Q: The target is a bacterial NAD kinase: MKIGVFSGSNDINSLSTYEEEVINYLKANNIIIYLDNRLKDILRSNNFKLLNDVKDIDVLFTIGGDGTLLRAIPFIKNSKVPILGINTGQLGFLTSLNKELLIEGLEMFFKKQYVLIKRSLIRVNLKPENPEIISFPYALNEVSINRKNTSSMLSIKTIIDKNLLTTYWSDGLIISTPTGSTGYSLSSGGPILSPDTKVTILNPIAPHNISIRPLIVRDTSEIEIKVTGRSKDQLIFLDNRKFSIPNGCSIKISKASFCINTIQLDGNDFFKTLRNKLFWGIDMRNRQ

The starting minibinder is: SRSLEEELDLRSISDEEIDELLQEFLDFAREQDADVDLVRSVLDSYRRFFREFREHADSSGRYYVTIQMEPLPNGNILMEEQIIRRR

Folding the sequences together gives this model.
């Protein structure tokens, strides 16, 4: 078995305890190990290969939080290589293994005591095209549009399935997958949805219009938006990737033709994570 | 157009009450010629959420959910959810 290891740590001088435990476990089990650039540079052993090509691996391990897993998505692309998220802190919505149960969880993984969660993505198509986006025009959690300057609001003309829906007058607009419903969309008052729900959420950021509410559409719907404001440029985010777009840019948003596969170890699921997050004192009255 | 709006005590709601509420939203969607499959998909997500939350809600406070749903003529749904903790 060939396993890639991708870590979110920026420490160029040393491994974390987690990185050491995972790598040592894999070595003890005769795994062919592919390491990211930082890990490879620290370890400098001929026993490890450089993680360059998703075709070289059967599974990717991420070490960090949900954000680290999101950063690995452009490397995984449409390969269907499954991702095991190892959280160095509290268990998140995309990660399935934490430090308290690291060895037990690794044993479960090698015993195949898990399911794959297929997670839909959304794809963007911009006019004019953006060369930085074309290489991977997808988001697992959300696409968001934000004003570049804080002095004025945006006008976001929104068309769904060739019908004008409305023009949002707001700080921005979030277009979220169900996976993303517990992320940025939630902070803006969006509904919480399980990852297997076949919908897309449109959620305005700080709307100034009367009676603007989150909108749920079929994930088969085609969404077209045109973004105008006072600035020469506006911002688009694909998950954690930030880009500048010209004022008046047209954006077509639809479901991607492929899914990302994440590994969910037996006994861990979306609702268990959600319950634990709510129990730890999240103030529900402050949710949008 | 008409919307449905419900407030639920998450600690005390029974499975039967959850199912009745969800059927009420479904029936409302049918009356509005909405996309029933879309509505059912959303309601199934909420059914699982309510059951999990009720099972593990602590006794230090009360939790309420307000759900507002308005099916639109094009089959899409305006939807709001608030979870409120009261002492």
């Amino acid at each position: 078995m060939k396993i890639g290891v991708f870590s979110g740590s920026n420490d160029i001088n040393s491994l974390s305890t987690y990185e050491e435990e995972v790598i040592n476990y894999l070595k003890a089990n005769n795994i062919i190990i592919y390491l990211d650039n930082r890990l490879k540079d620290i370890l400098r052993s001929n026993n490890f290969k450089l993680l360059n090509d998703v075709k070289d691996i059967d599974v990717l391990f991420t070490i960090g939080g949900d954000g680290t897993l999101l950063r690995a998505i452009p490397f995984i692309k449409n390969s269907k290589v499954p991702i095991l998220g190892i959280n160095t802190g509290q268990l998140g919505f995309l990660t399935s293994l934490n430090k308290e149960l690291l060895i037990e969880g690794l044993e479960m993984f090698f015993k195949k005591q898990y399911v794959l969660i297929k997670r839909s993505l959304i794809r963007v198509n911009l006019k004019p095209e953006n060369p930085e986006i074309i290489s991977f025009p997808y988001a697992l959690n959300e696409v968001s549009i934000n004003r570049k300057n804080t002095s004025s609001m945006l006008s976001i003309k929104t068309i769904i399935d060739k019908n004008l829906l409305t023009t949002y007058w707001s700080d921005g607009l979030i277009i979220s997958t169900p996976t993303g419903s517990t992320g940025y969309s939630l902070s803006s008052g969006g509904p919480i949805l399980s990852p297997d729900t076949k919908v897309t959420i449109l959620n305005p950021i700080a709307p100034h219009n009367i009676s603007i509410r989150p909108l749920i559409v079929r994930d088969t719907s085609e969404i077209e938006i045109k973004v105008t404001g006072r600035s020469k440029d506006q911002l688009i985010f694909l998950d954690n990737r930030k880009f500048s777009i010209p004022n008046g840019c047209s954006i077509k948003i639809s479901k991607a033709s492929f899914c990302i596969n994440t590994i969910q170890l037996d006994g861990n699921d979306f609702f268990k994570t959600l319950r634990n997050k709510l129990f730890w004192g999240i103030d529900m009255r402050n949710r949008q | 157009s008409r919307s449905l709006e419900e407030e639920l005590d998450l600690r005390s709601i029974s499975d039967e009450e959850i199912d009745e509420l969800l059927q009420e939203f479904l029936d409302f969607a049918r009356e509005q010629d909405a996309d029933v499959d879309l509505v059912r998909s959303v309601l199934d997500s909420y059914r699982r959420f309510f059951r999990e939350f009720r099972e593990h809600a602590d006794s230090s406070g009360r939790y309420y959910v307000t759900i507002q749903m308005e099916p639109l003529p094009n089959g899409n749904i305006l939807m709001e959810e608030q979870i409120i903790r009261r002492r």

A: All the structures and outcomes discussed here are a model's predictions, plausible but untested by experiment.

Q: What does the binder mutation F53L do?

A: The mutant scores about level with the parent sequence, the best design so far, and is set aside. F53, in the binder's second helix, rests against target L278, while leucine finds no lasting contact. Binder Y63 and I83 pick up target I282, which may offset the loss.

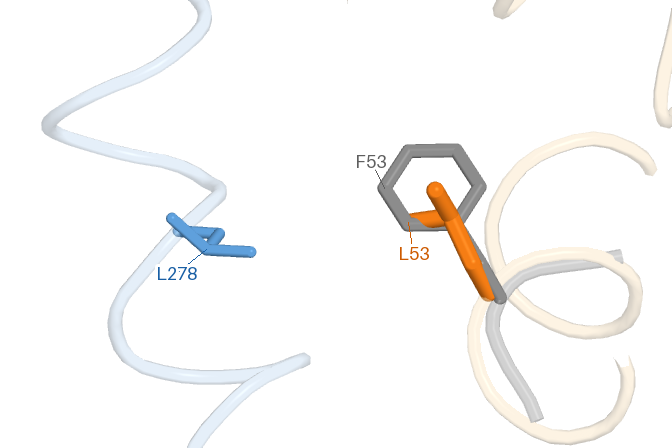
F53L beside target L278, with the old side chain gray, the new one orange and the target's residues blue. Here and below, any dashes link polar atoms that lie close in one sampled model; the text follows the consensus of the predictions, so the two can differ.

Q: What about V42S with D58H?

A: This mutant is predicted to bind far worse. Binder V42 sits against target I216, and D58, in a loop, only grazes target F279. The model cannot place the mutant reliably, so there are no new contacts to read. Polar serine may be a poor partner for isoleucine, but the mutations cannot be judged separately.

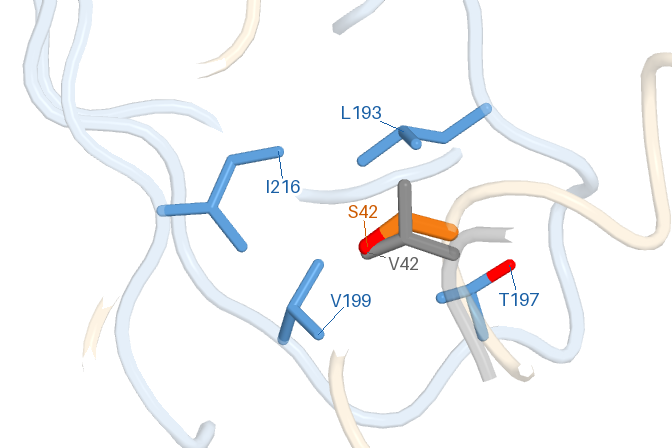
V42S with target L193, T197, V199 and I216.

Q: And F49L alone?

A: It is about as likely to bind, by the model, so F49 stays. From the second helix, the phenylalanine meets target F271, L274 and L278. Leucine keeps F271 and L274, suggesting that a smaller hydrophobic side chain covers enough of this greasy patch.

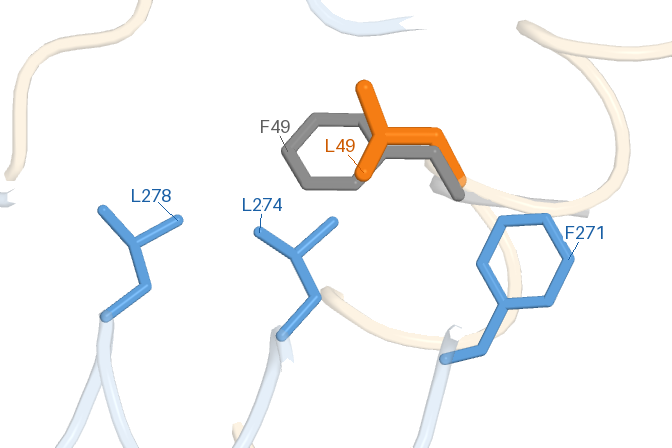
F49L with target F271, L274 and L278.

Q: How does L38E with E52W fare?

A: It scores far below the parent sequence. Binder L38 nestles among target V199, V217 and R218, while binder E52 touches target F271 and forms a salt bridge with R275. The mutant has no dependable modelled position. Burying a charge beside valines is probably costly, and tryptophan cannot make the salt bridge, so either mutation could be responsible.

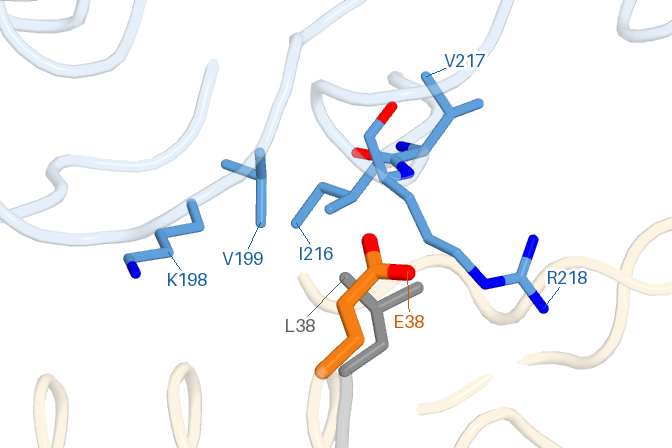
L38E, laid onto the earlier design's pose, with target V199, I216, V217 and R218.

Q: What happens with S41R and Q68V?

A: The mutant is predicted to bind better and becomes the parent sequence. Binder S41, in the second helix, hardly reaches target T197 and K198. Arginine lies along target K198 and V199, hydrogen-bonds to the K198 backbone and forms a salt bridge with D219, despite the nearby positive charge of target R218.

Binder strand position 68 only brushes target R213 before and after, while binder E80 gains a salt bridge to that residue. The reach of the new arginine looks the likelier explanation, though no mutant isolates it.

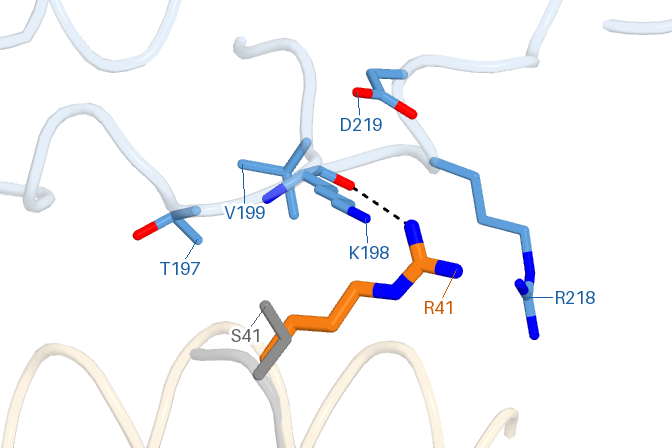
S41R with target T197, K198, V199, R218 and D219.

Q: What does L72A do?

A: It scores above the parent sequence and is carried forward. Leucine and alanine at this strand position both make only glancing contact with target L215. Next door, however, binder P73 now meets target L165, and binder N74 meets target N163. Binder H56 also gains a backbone hydrogen bond with target R275, although binder V42 loses target I216. Less bulk may let the end of the strand settle closer.

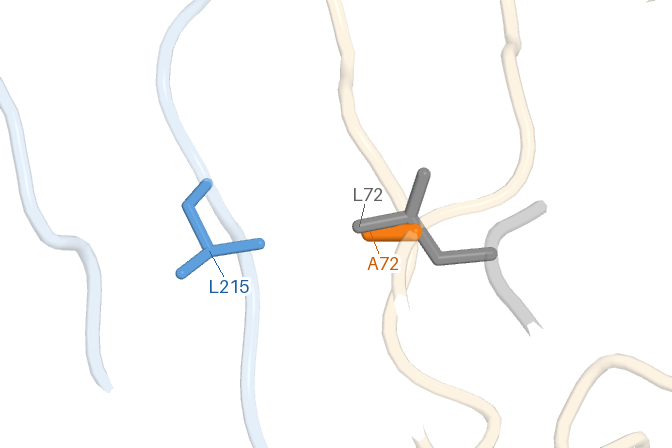
L72A with target L215.

Q: How about L38A with E80D?

A: By the model, this mutant is far less likely to bind. Binder L38 fits against target V199, I216, V217 and R218, and E80, on the binder's third strand, pairs with target R213. No reliable arrangement emerges for the mutant. Alanine may leave a hydrophobic gap, and aspartate may fall short of the salt bridge despite keeping the charge.

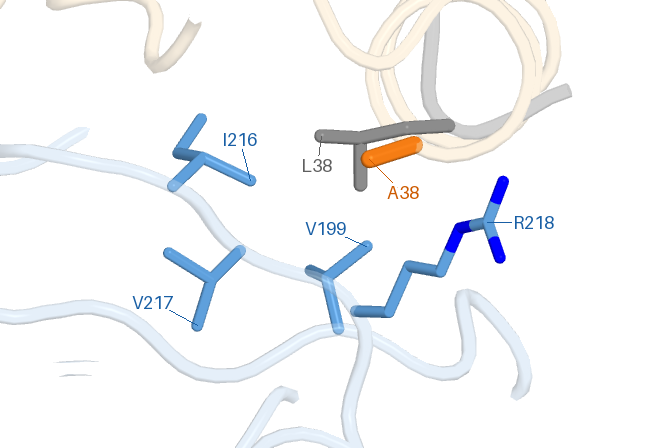
L38A with target V199, I216, V217 and R218.

Q: And R41V with N76Y?

A: The pair is predicted to bind far worse. Valine touches only target T197, giving up the arginine's links to target K198, V199 and D219. Tyrosine, on the third strand, keeps the asparagine's contact with target V217 and adds target I160 and a hydrogen bond to D161. Binder F53, H56 and P73 each lose an interaction. Removing the arginine plausibly outweighs the gains, but the bulky tyrosine could also shift the binder.

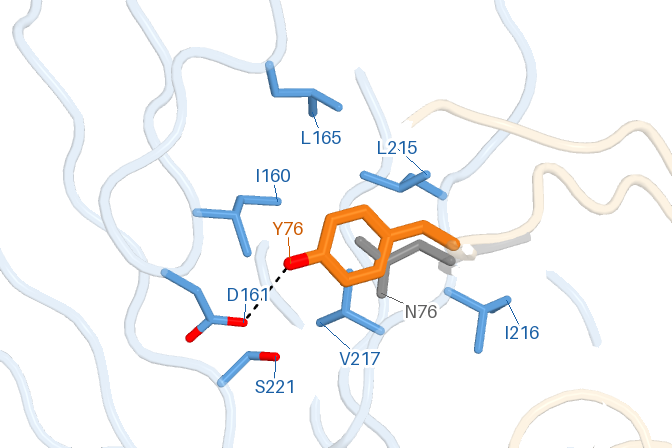
N76Y with target I160, D161, V217 and their neighbours.

Q: What comes of Y63M?

A: It scores about the same, and the parent sequence keeps Y63. Either side chain leans on target F279 from the binder's second strand, so methionine's nonpolar surface seems to stand in for the ring.

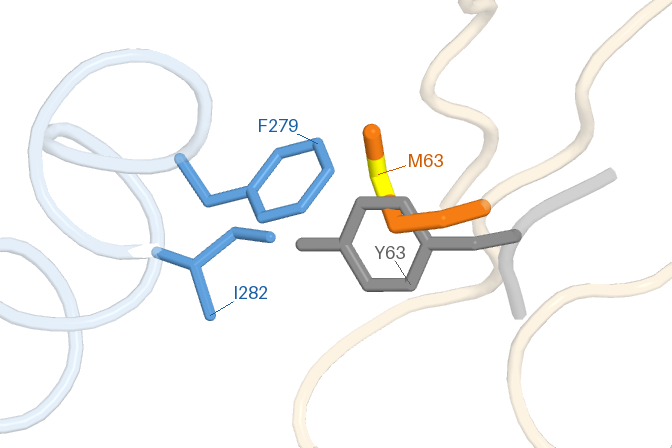
Y63M with target F279 and I282.

Q: What about L38F with I83W?

A: This mutant scores far below the parent sequence. Phenylalanine touches the same target residues as leucine, and tryptophan, on the third strand, adds target I192 to the isoleucine's contact with L278. Other contacts appear along the second helix, but binder R41 loses target V199 and its hydrogen bond to K198, and binder R48 loses target F271. The extra bulk may displace the helix, though the contacts do not clearly explain so large a drop.

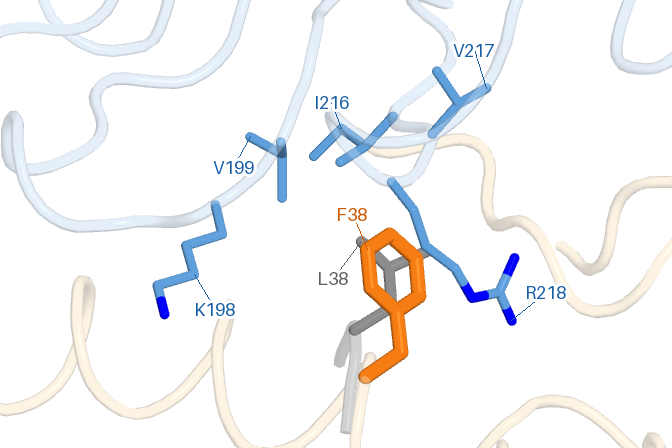
L38F with target K198, V199, I216, V217 and R218.

Q: How do Y46V and A72F fare together?

A: They make a mutant that is less likely to bind, by the model. Binder Y46, in the second helix, skims target P191 and I192, and binder A72 skims target L215. Neither replacement holds a contact. Binder P73 and N74 lose target L165 and N163, although N74 gains a backbone hydrogen bond with target R218 and binder M79 reaches target P191. The losses fit a preference for a small residue at 72, but Y46V may contribute too.

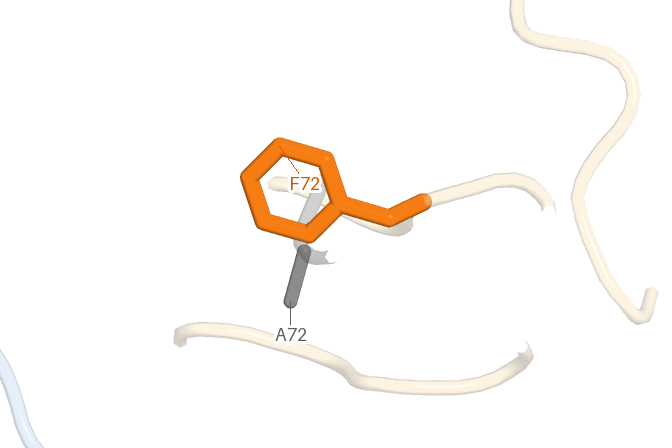
A72F, with the old binder laid onto the new pose and no target residue close enough to draw.

Q: What happens with M79F and E81Q?

A: The mutant is predicted to bind better, and both mutations join the parent sequence. On the third strand, phenylalanine keeps the methionine's backbone hydrogen bond with target P214 and its contact with I216, and adds P191. Glutamine rests against target I192, whereas glutamate touches P191 and hydrogen-bonds to the I192 backbone.

Binder Y46 now bonds to that backbone, and binder V42 regains target I216 as binder I77 loses it. Aromatic rings often stack well on proline, which may help here, but the gain belongs to the pair.

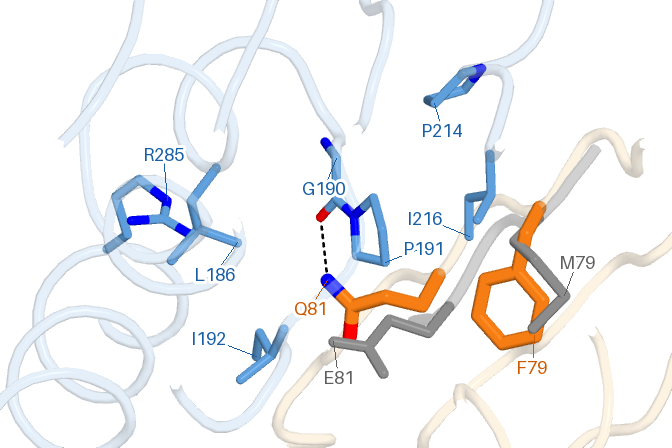
M79F and E81Q with target P191, I192, P214, I216 and their neighbours.

Q: And F49I?

A: It is predicted to bind about as well, and is not kept. Isoleucine retains target F271 and L274 and trades F279 for I192, while binder E52 gains a salt bridge with target R275. As with leucine, hydrophobic character seems to matter more than the ring.

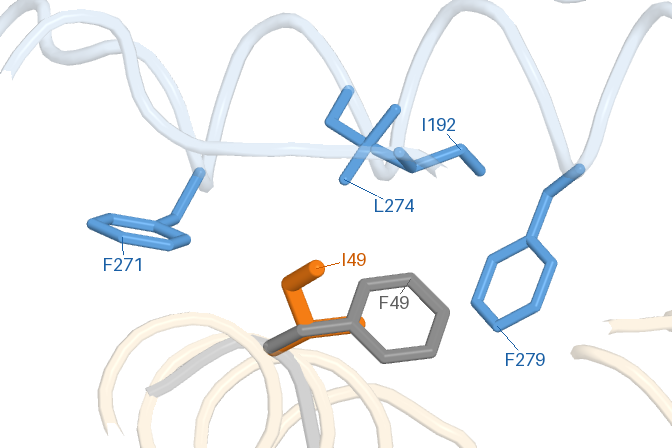
F49I with target I192, F271, L274 and F279.

Q: What does E16A do?

A: It scores on a par with the parent sequence, which stays unchanged. This position in the binder's first helix has no stable contact with the target as either residue, which probably explains the indifference.

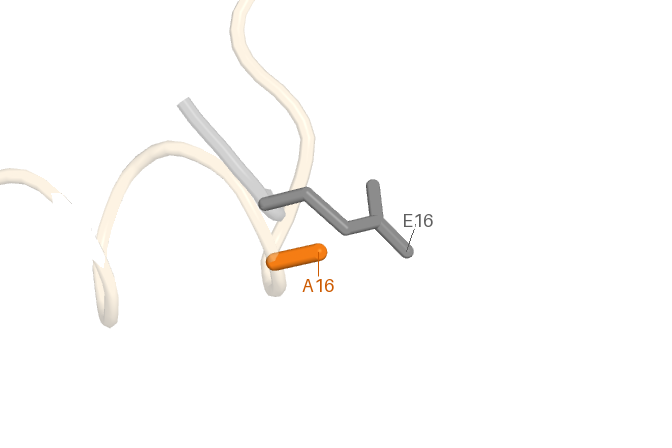
E16A, with no target residue close enough to draw.

Q: How about F49S with Q81M?

A: The model makes this mutant far less likely to bind. Binder F49 lies against target F271, L274 and F279, but serine scarcely reaches the first two. Methionine loses the glutamine's contact with target I192, and binder F53 and Y63 both come away from target F279. Since leucine and isoleucine are tolerated at 49, lost hydrophobic cover is a plausible cause, though Q81M may share the blame.

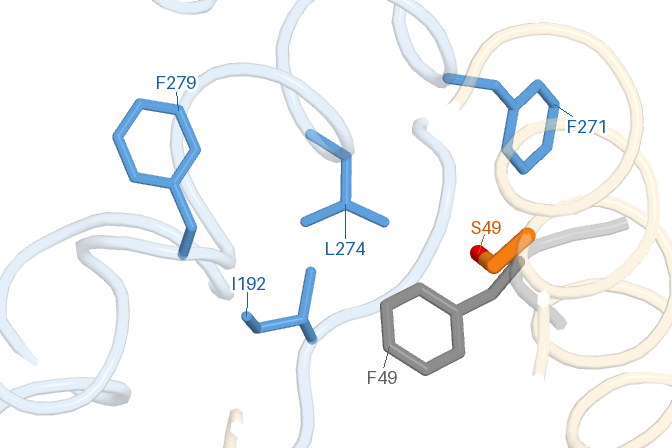
F49S with target I192, F271, L274 and F279.

Q: Which design is best overall?

A: The one carrying S41R, Q68V, L72A, M79F and E81Q, which is predicted to bind far better than the start: SRSLEEELDLRSISDEEIDELLQEFLDFAREQDADVDLVRRVLDSYRRFFREFREHADSSGRYYVTIVMEPAPNGNILFEQQIIRRR

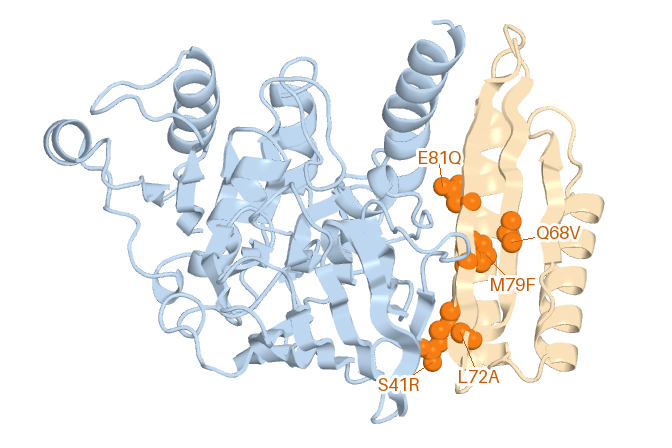
The whole final complex, with the target pale blue, the binder pale orange and side chains that differ from the start as orange spheres.

Q: So what does this target want from a binder?

A: The predictions favor an interface carried by the binder's second helix and third strand. On the helix, they favor leucine at 38 against target V199 and I216 to R218, valine at 42, and a sizeable hydrophobic residue at 49 against target F271 and L274. Around these, binder R41 reaches the target K198 backbone, and binder D35 and R48 pair with target R218 and D196, respectively.

On the strand, binder 77 and 79 make backbone hydrogen bonds with target I216 and P214. The favored side chains are phenylalanine at 79 together with glutamine at 81, over target P191 and I192, and glutamate at 80 facing target R213. On the neighbouring strand, binder 72 does best small.

The predictions argue against a charged, tiny or aromatic residue at binder 38, serine at 42 or 49, and giving up R41, although each of these warnings rests on mutants that carry a second mutation.